Client: Which surface does this minibinder cover on its target, the replication protein RepL from Bacillaceae?

Target sequence: MGQNFVKMYKTSMANLIELIEGKQQATVVSYIIRNINLGENLVIGTQREIAAACGVSTKTVNEIFKALAEKGFLKKKSGAYMLSPDVFYRGSEQQKFQSYSKIQVL

Starting binder: SIKNVYEIIYKYKDGNEVKSVSAYVLIVFDDGSAVVFMFFLNDDDTADVVAFTVESVDGDTIIATFDGKTFRFDIDGDKVKVTKVN

Here is the predicted structure of the unmutated complex.
Amino acid sequence: MGQNFVKMYKTSMANLIELIEGKQQATVVSYIIRNINLGENLVIGTQREIAAACGVSTKTVNEIFKALAEKGFLKKKSGAYMLSPDVFYRGSEQQKFQSYSKIQVL
Amino acid sequence: SIKNVYEIIYKYKDGNEVKSVSAYVLIVFDDGSAVVFMFFLNDDDTADVVAFTVESVDGDTIIATFDGKTFRFDIDGDKVKVTKVN
Repeated sequence: MGQNFVKMYKTSMANLIELIEGKQQATVVSYIIRNINLGENLVIGTQREIAAACGVSTKTVNEIFKALAEKGFLKKKSGAYMLSPDVFYRGSEQQKFQSYSKIQVL
Repeated sequence: SIKNVYEIIYKYKDGNEVKSVSAYVLIVFDDGSAVVFMFFLNDDDTADVVAFTVESVDGDTIIATFDGKTFRFDIDGDKVKVTKVN
């Protein structure tokens, strides 16, 4: 199964990019988008899994998650964080896949 | 700390008509690492986004993958050339 496209409002996208002030934040955000489960609850992996994959401490992941939640990108549910369904949506993978396959480097 | 941010916009055309618009955002850090995002800009106020897996950063060349496809980004001053390797 290939990687899914994640849909966002353009303003949300800009705000998310502006949150990235350093490598640790960028790495964690990149990992989340790459590994997002676009199922019913937009589930992300555990903080321990993300910390291990990104080469950062679980404390660092937790601090980043709290910051993302404060800005509305994550919601806390049942003691865990998930992607906010008000910000992240399932993208139109098939149509974009066709356009992407035809993009040439100029 | 962030060293540089690069944005590259590509318009795919069929004749004179723009069929799609995509953007790449590269964030390069002081330690030589990078993250890469790609956005497909929709006709409404949304975009579809992916984050690449960055395989290597070697000087001004970044190799990154998405969905089994390999891309090479060559940085030249404030410009970036994107090549799809496969």

Consultant: It covers the target's strand from Val6 to Tyr9 and the neighbouring helical surface, including Ile17, Ala26 and Ile33. All structures and outcomes here are computed predictions, untested by experiment. Substitutions are always in the binder, and each variant is compared with the template, the best design so far.

Client: Binder Tyr10 touches target Leu106, Lys69 touches target Tyr100, and Lys84 grazes target Tyr100 and Ser101. Would binding be better or worse after Tyr10Asn/Lys69Arg/Lys84Asp?

Consultant: Neither; it is predicted to be similar, so the template stays. Arg69 keeps the Tyr100 contact, Asn10 only brushes the target, and Asp84 makes no lasting contact. The lost contacts seem to matter little.

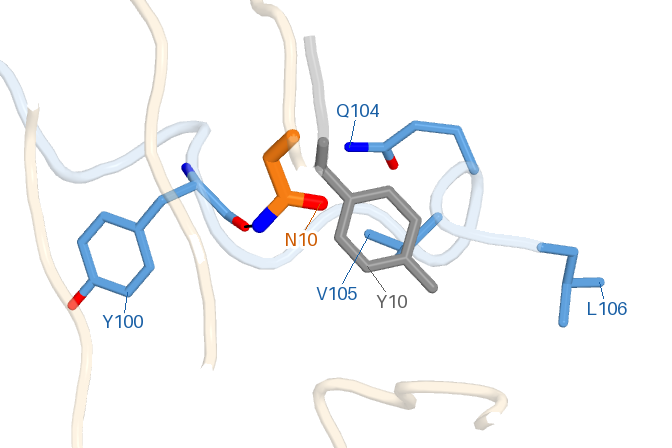
Tyr10Asn near target Gln104, Val105 and Leu106, with the old side chain gray, the new one orange and target residues blue. The close-ups each come from a single predicted structure, whose polar contacts are dashed; the text follows the consensus of the predictions, so the two can differ.

Client: Binder Thr53 grazes target Arg34, and Asp67 grazes target Gly2 and Gln3. Suppose Thr53Ile/Asp67Asn were present. Would this be a poorer binder?

Consultant: No, a better one by prediction, and it becomes the template. Ile53 rests against Arg34, while Asn67 still only skims Gln3. The larger, nonpolar isoleucine may suit arginine's hydrocarbon stem, though either substitution could be responsible.

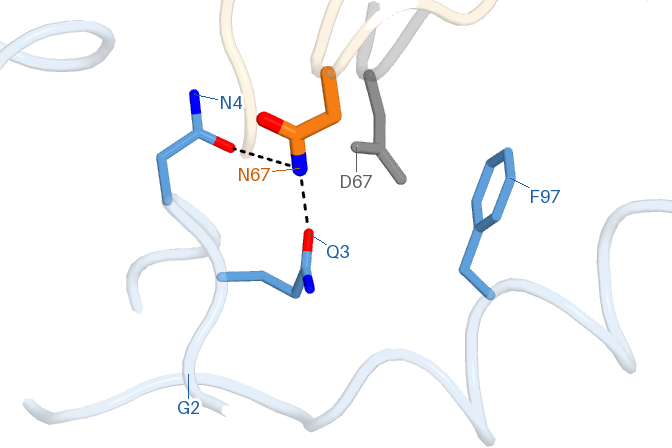
Asp67Asn near target Gly2, Gln3 and Asn4.

Client: Binder Tyr12 touches target Ile103 and Val50 touches target Phe5. Val49 contacts target Met13 and makes a backbone hydrogen bond with target Val6. Does Tyr12Asn/Val49Tyr/Val50Asp attach better?

Consultant: No, it is predicted to attach far less well, with no reliable binding arrangement. Tyrosine may crowd the paired strands, and aspartate puts a charge beside a nonpolar ring.

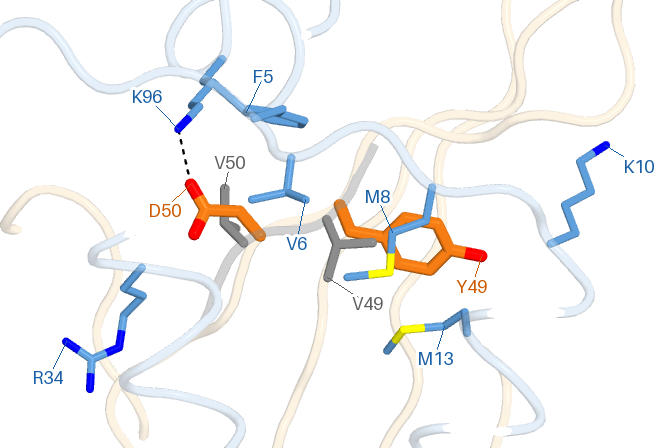
Val49Tyr/Val50Asp with target Phe5, Val6, Met8 and Met13.

Client: Binder Tyr10 now touches target Gln104, and Phe37 lies against target Ile17, Ile20, Val29, Ser30 and Ile33. Is Tyr10Glu/Phe37Asn a downgrade?

Consultant: Yes, a large predicted downgrade, and the model cannot place the binder with confidence. A small, polar asparagine probably cannot fill the greasy patch that phenylalanine covers. Position 10 tolerated change earlier, which points toward Phe37Asn without isolating it.

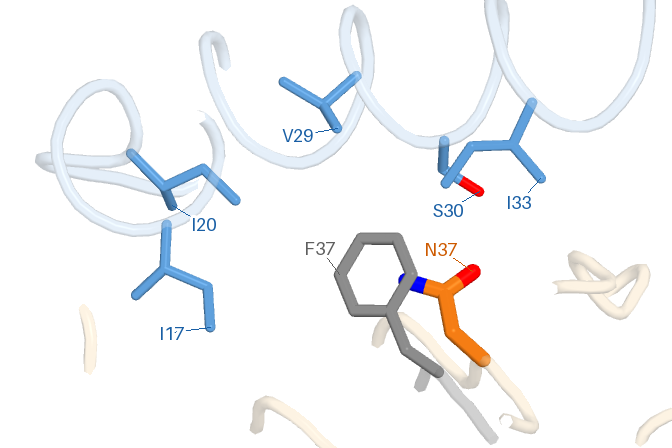
Phe37Asn with target Ile17, Ile20, Val29, Ser30 and Ile33.

Client: Binder Val49 meets target Val6 and Met13, Ala51 sits against target Ser30, Ile33 and Arg34, and Phe71 touches target Phe97. How does Val49Ile/Ala51Leu/Phe71Met affect recognition?

Consultant: Predicted recognition suffers badly, and the binder shifts. Ile49 keeps its backbone bond and reaches target Met8 and Phe88, but Leu51 loses Ile33, and Met71 only skims target Leu106. Extra bulk may prevent a close fit against the helix.

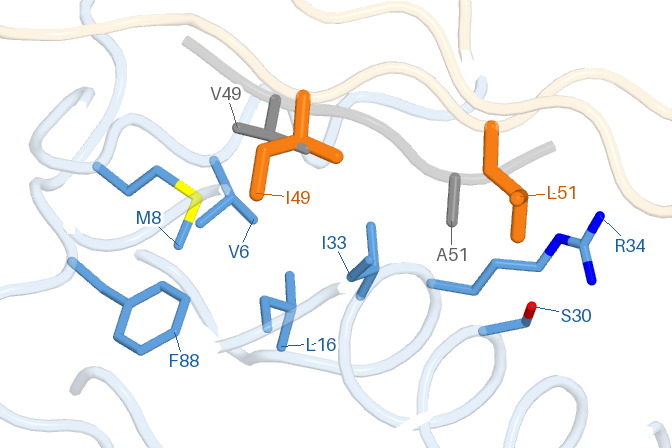
Val49Ile/Ala51Leu with target Met8, Ser30, Ile33, Arg34 and Phe88.

Client: Binder Leu41 touches target Lys10, to which Asp44 makes a backbone hydrogen bond. Asp48 forms salt bridges with target Lys7 and Lys96 and contacts target Phe5, Gly91 and Ser92. How does Leu41Asn/Asp44Glu/Asp48Gly alter the interaction?

Consultant: The modelled interaction is greatly diminished, and the binder moves. Asn41 and Glu44 both hydrogen-bond to Lys10, but Gly48 hardly touches anything. Glycine removes both packing and charge, and may loosen the binder's strand.

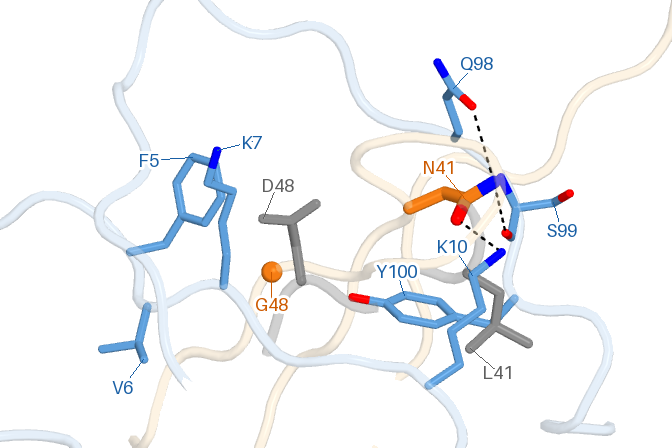
Leu41Asn/Asp48Gly with target Phe5, Lys7 and Lys10.

Client: Binder Ala47 pairs its backbone with target Met8, Asp48 has those salt bridges, and Asn67 grazes target Gln3. Is binding better or worse after Ala47Ser/Asp48Asn/Asn67Asp?

Consultant: Much worse, the model suggests. Ser47 keeps the pairing and Asp67 gains a backbone hydrogen bond to Gln3, but Asn48 retains only target Phe5. Losing negative charge near the target's lysines could contribute, as it could with glycine.

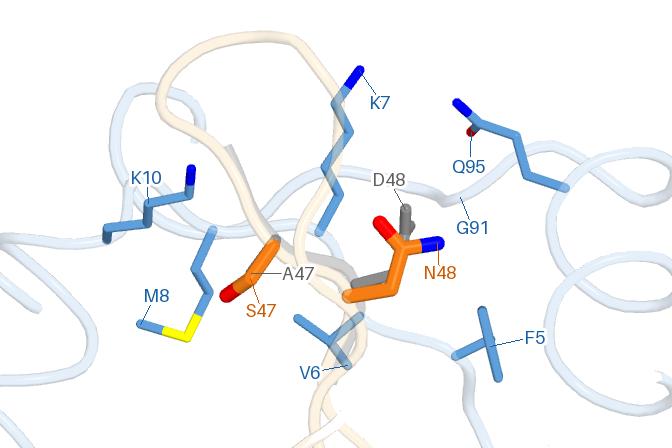
Ala47Ser/Asp48Asn with target Phe5, Lys7 and Met8.

Client: Binder Phe29 covers target Gly22, Lys23 and Ala26, Val35 also touches Ala26, and Ala51 sits by target Ser30, Ile33 and Arg34. Would Phe29Leu/Val35Lys/Ala51Leu make a poorer binder?

Consultant: Yes, a far poorer one by prediction, with no dependable placement. Lysine brings charge to a nonpolar contact, and Leu51 may again crowd the helix, but their effects cannot be separated from losing the Phe29 ring.

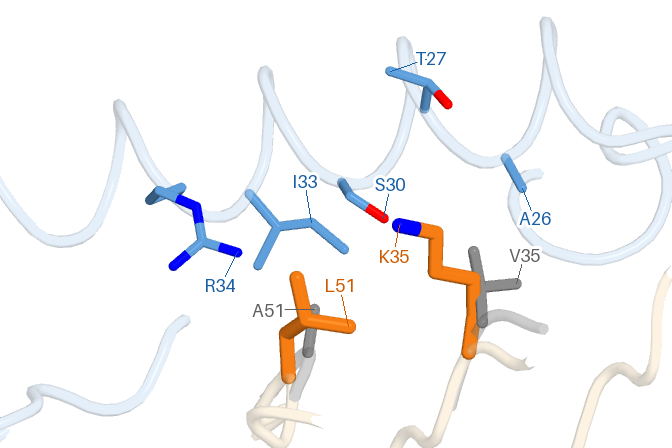
Val35Lys/Ala51Leu with target Ala26, Ser30, Ile33 and Arg34.

Client: Binder Leu41 touches target Lys10, while Asp45 touches target Tyr9 and pairs its backbone with Lys10. Asp48 bridges to target Lys7 and Lys96. Does Leu41Ile/Asp45Glu/Asp48Glu attach better?

Consultant: Yes, it is predicted to attach better, and it becomes the template. Ile41 adds target Met13, and Glu45 keeps the backbone bond but leaves Tyr9. Glu48 lies along target Phe5, Val6 and Lys7 without the salt bridges, so those are apparently dispensable. Binder Val25 gains target Ile17 and binder Phe39 gains target Met8, suggesting that better nonpolar packing helps.

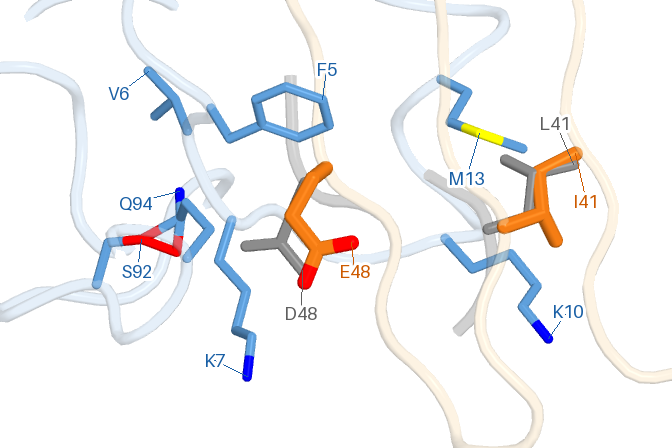
Leu41Ile/Asp48Glu with target Phe5, Val6, Lys7, Lys10 and Met13.

Client: Binder Lys19 and Val21 make no lasting target contact, and Glu45 pairs with target Lys10. Is Lys19Gly/Val21Thr/Glu45Asp a downgrade?

Consultant: Yes, a predicted downgrade. Gly19 and Thr21 stay off the target, and Asp45 regains target Tyr9, but packing against target Ile17, Ile20 and Val29 thins. Glycine might destabilise its strand, though the cause is uncertain.

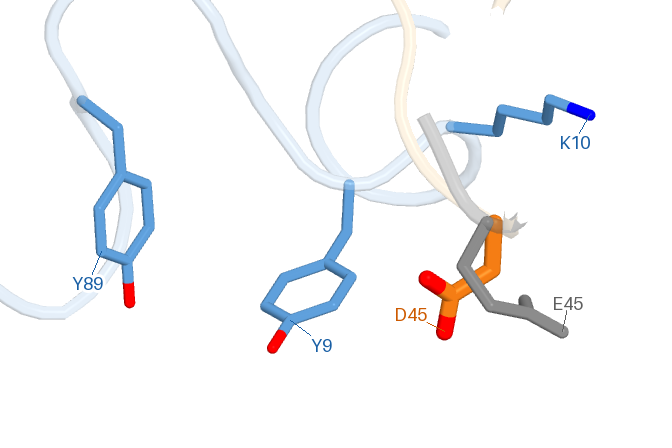
Glu45Asp with target Tyr9, Lys10 and Tyr89.

Client: Binder Ser33 touches target Lys23, while Val21 and Thr65 have no regular partner. What does Val21Thr/Ser33Asp/Thr65Ser do to recognition?

Consultant: Recognition is expected to suffer. Asp33 makes a salt bridge to Lys23, and the other two remain out of contact. Binder Val25 loses target Ile17 and binder Phe39 loses target Met8, which the new charge pair may not repay.

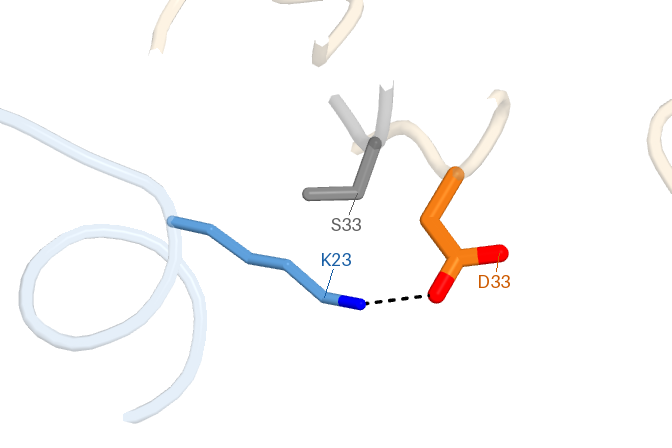
Ser33Asp with target Lys23.

Client: Binder Tyr24 touches target Ile103, Val21 has no steady contact, and Glu45 pairs with target Lys10. How does Val21Thr/Tyr24Val/Glu45Asp alter the interaction?

Consultant: The computed interaction is diminished. Asp45 picks up target Tyr9, but Val24 no longer reaches Ile103, and binder Phe39 loses target Met8 and Leu16. Reduced nonpolar coverage is a plausible reason.

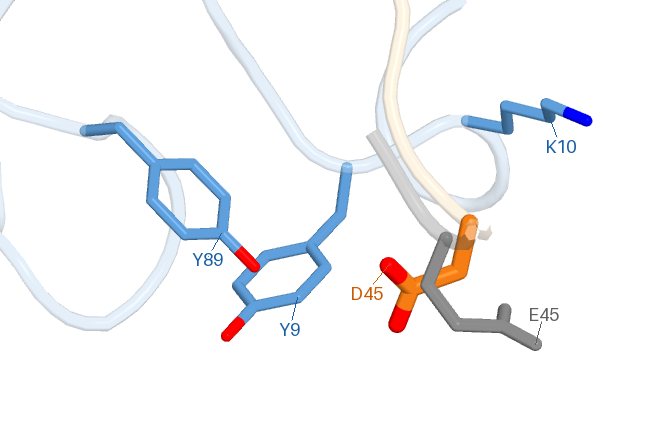
Glu45Asp beside target Tyr9 and Lys10.

Client: Binder Ser1 grazes target Glu21, Ser33 touches target Lys23, and Glu45 pairs with target Lys10. Is binding better or worse after Ser1Asp/Ser33Asp/Glu45Asp?

Consultant: Worse, according to the prediction. Asp1 leaves the target, Asp33 bridges to Lys23, and Asp45 touches target Tyr9. The binder shifts and gives up packing on target Met8, Ile17 and Val29, which may outweigh the gains.

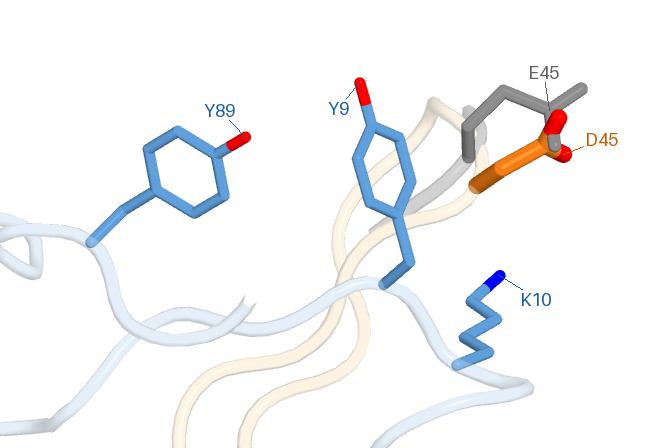
Glu45Asp near target Tyr9, Lys10 and Tyr89.

Client: Binder Glu45 pairs with target Lys10, Glu48 lies along target Phe5, Val6 and Lys7, and Ile53 touches target Gln3 and Arg34. Would Glu45Asp/Glu48Asp/Ile53Thr make a poorer binder?

Consultant: Yes, a poorer one in the model. These reversions restore the target Tyr9 contact and Lys7 salt bridge, but Asp48 loses Val6 and Thr53 only brushes Arg34. The longer side chains seem to fit better, at least as a group.

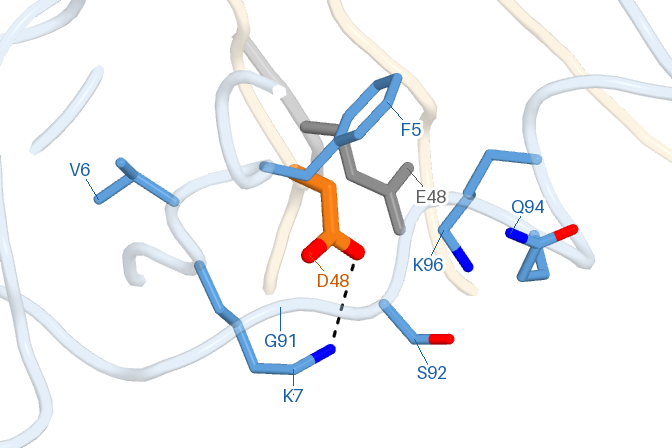
Glu48Asp with target Phe5, Val6 and Lys7.

Client: Binder Asp44 and Glu45 both make backbone hydrogen bonds to target Lys10, and Phe52 grazes target Gln3, Ser30 and Arg34. Does Asp44Glu/Glu45Lys/Phe52Gln attach better?

Consultant: No, it is predicted to attach much less well. The binder shifts, Glu44 and Lys45 lose hold of the target, and Gln52 makes only glancing contact. A positive charge near Lys10 may dislodge the loop.

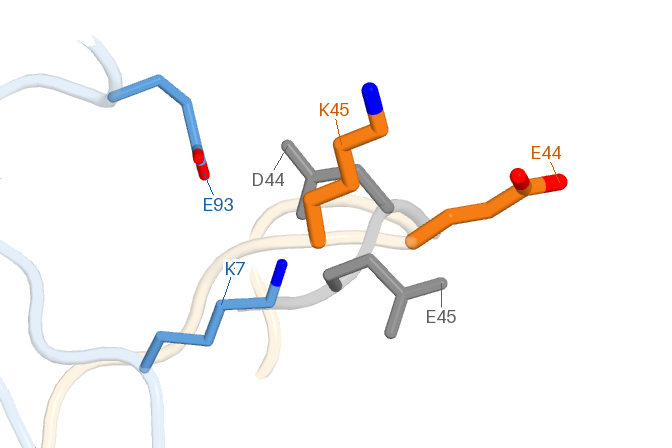
Asp44Glu/Glu45Lys with target Lys7 and Glu93, the old binder overlaid on the new pose.

Client: Binder Thr46 touches target Lys7 and Tyr89, Phe52 grazes target Gln3, Ser30 and Arg34, and Lys69 now has no steady partner. Is Thr46Asn/Phe52Met/Lys69Asp a downgrade?

Consultant: Yes, a large one by prediction. Asn46 adds a hydrogen bond to Tyr89, Met52 skims Arg34, and Asp69 stays clear. Binder Phe37 and Phe39 lose some packing, but the local contacts do not explain so large a drop.

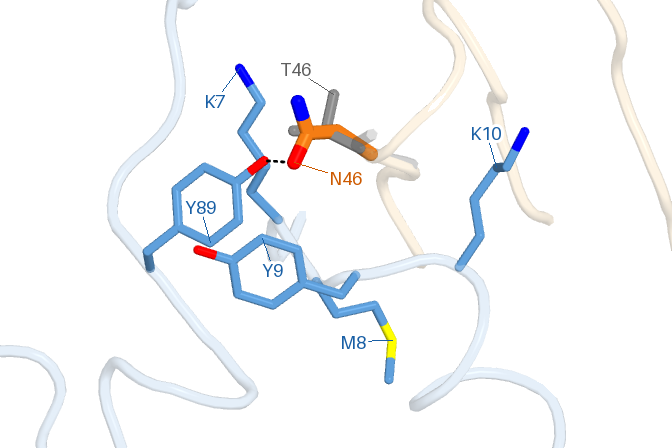
Thr46Asn with target Lys7, Tyr9 and Tyr89.

Client: Binder Ser1 grazes target Glu21, and Ser33 touches target Lys23. How does Ser1Asp/Ser33Asp affect recognition?

Consultant: Predicted recognition suffers, even with Glu45 retained. Asp1 loses contact and Asp33 again bridges to Lys23. Binder Asp31 already pairs with that lysine, so a second acid may add little, while Glu21 could repel Asp1.

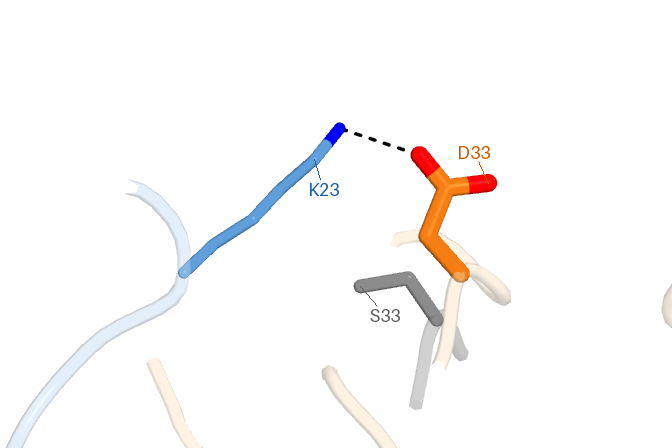
Ser33Asp beside target Lys23.

Client: Which design is best overall?

Consultant: The template carrying Leu41Ile/Asp45Glu/Asp48Glu/Thr53Ile/Asp67Asn. It is predicted to bind better than the start, with a confidently modelled interface.

Final binder: SIKNVYEIIYKYKDGNEVKSVSAYVLIVFDDGSAVVFMFFINDDETAEVVAFIVESVDGDTIIATFNGKTFRFDIDGDKVKVTKVN

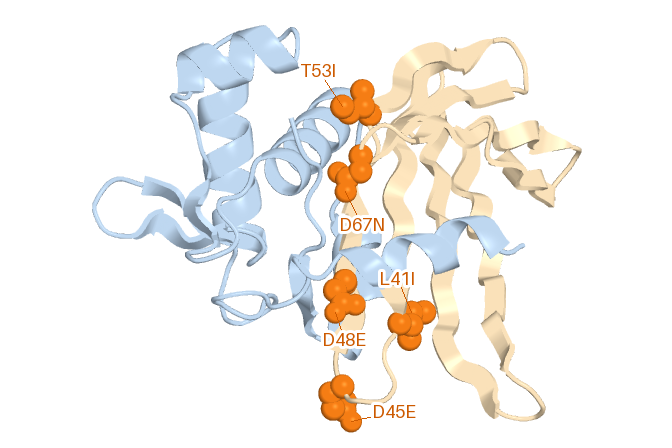
The whole final complex, with the target pale blue, the binder pale orange and side chains that differ from the start as orange spheres.

Client: What does this target want from a binder?

Consultant: The predictions favor backbone pairing from binder positions 45, 47 and 49 to target Lys10, Met8 and Val6, alongside broad nonpolar coverage. Binder Phe37 covers target Ile20, Val29 and Ile33, Phe39 covers target Met8, Met13, Leu16 and Ile17, and Phe29 and Val35 meet target Ala26.

They also favor, in the binder, valine at 49 and 50, a small alanine at 51, isoleucine at 41 and 53, and glutamate at 45 and 48 near the target's lysines. Since the substitutions come in groups, each preference is an inference.

The changes to avoid are polar groups on the nonpolar patch, extra bulk at binder positions 49 and 51, a neutral residue at 48, lysine at 45 and replacement of Phe52. An added salt bridge is no assurance of improvement: every variant that gains one to target Lys23 is predicted to bind worse.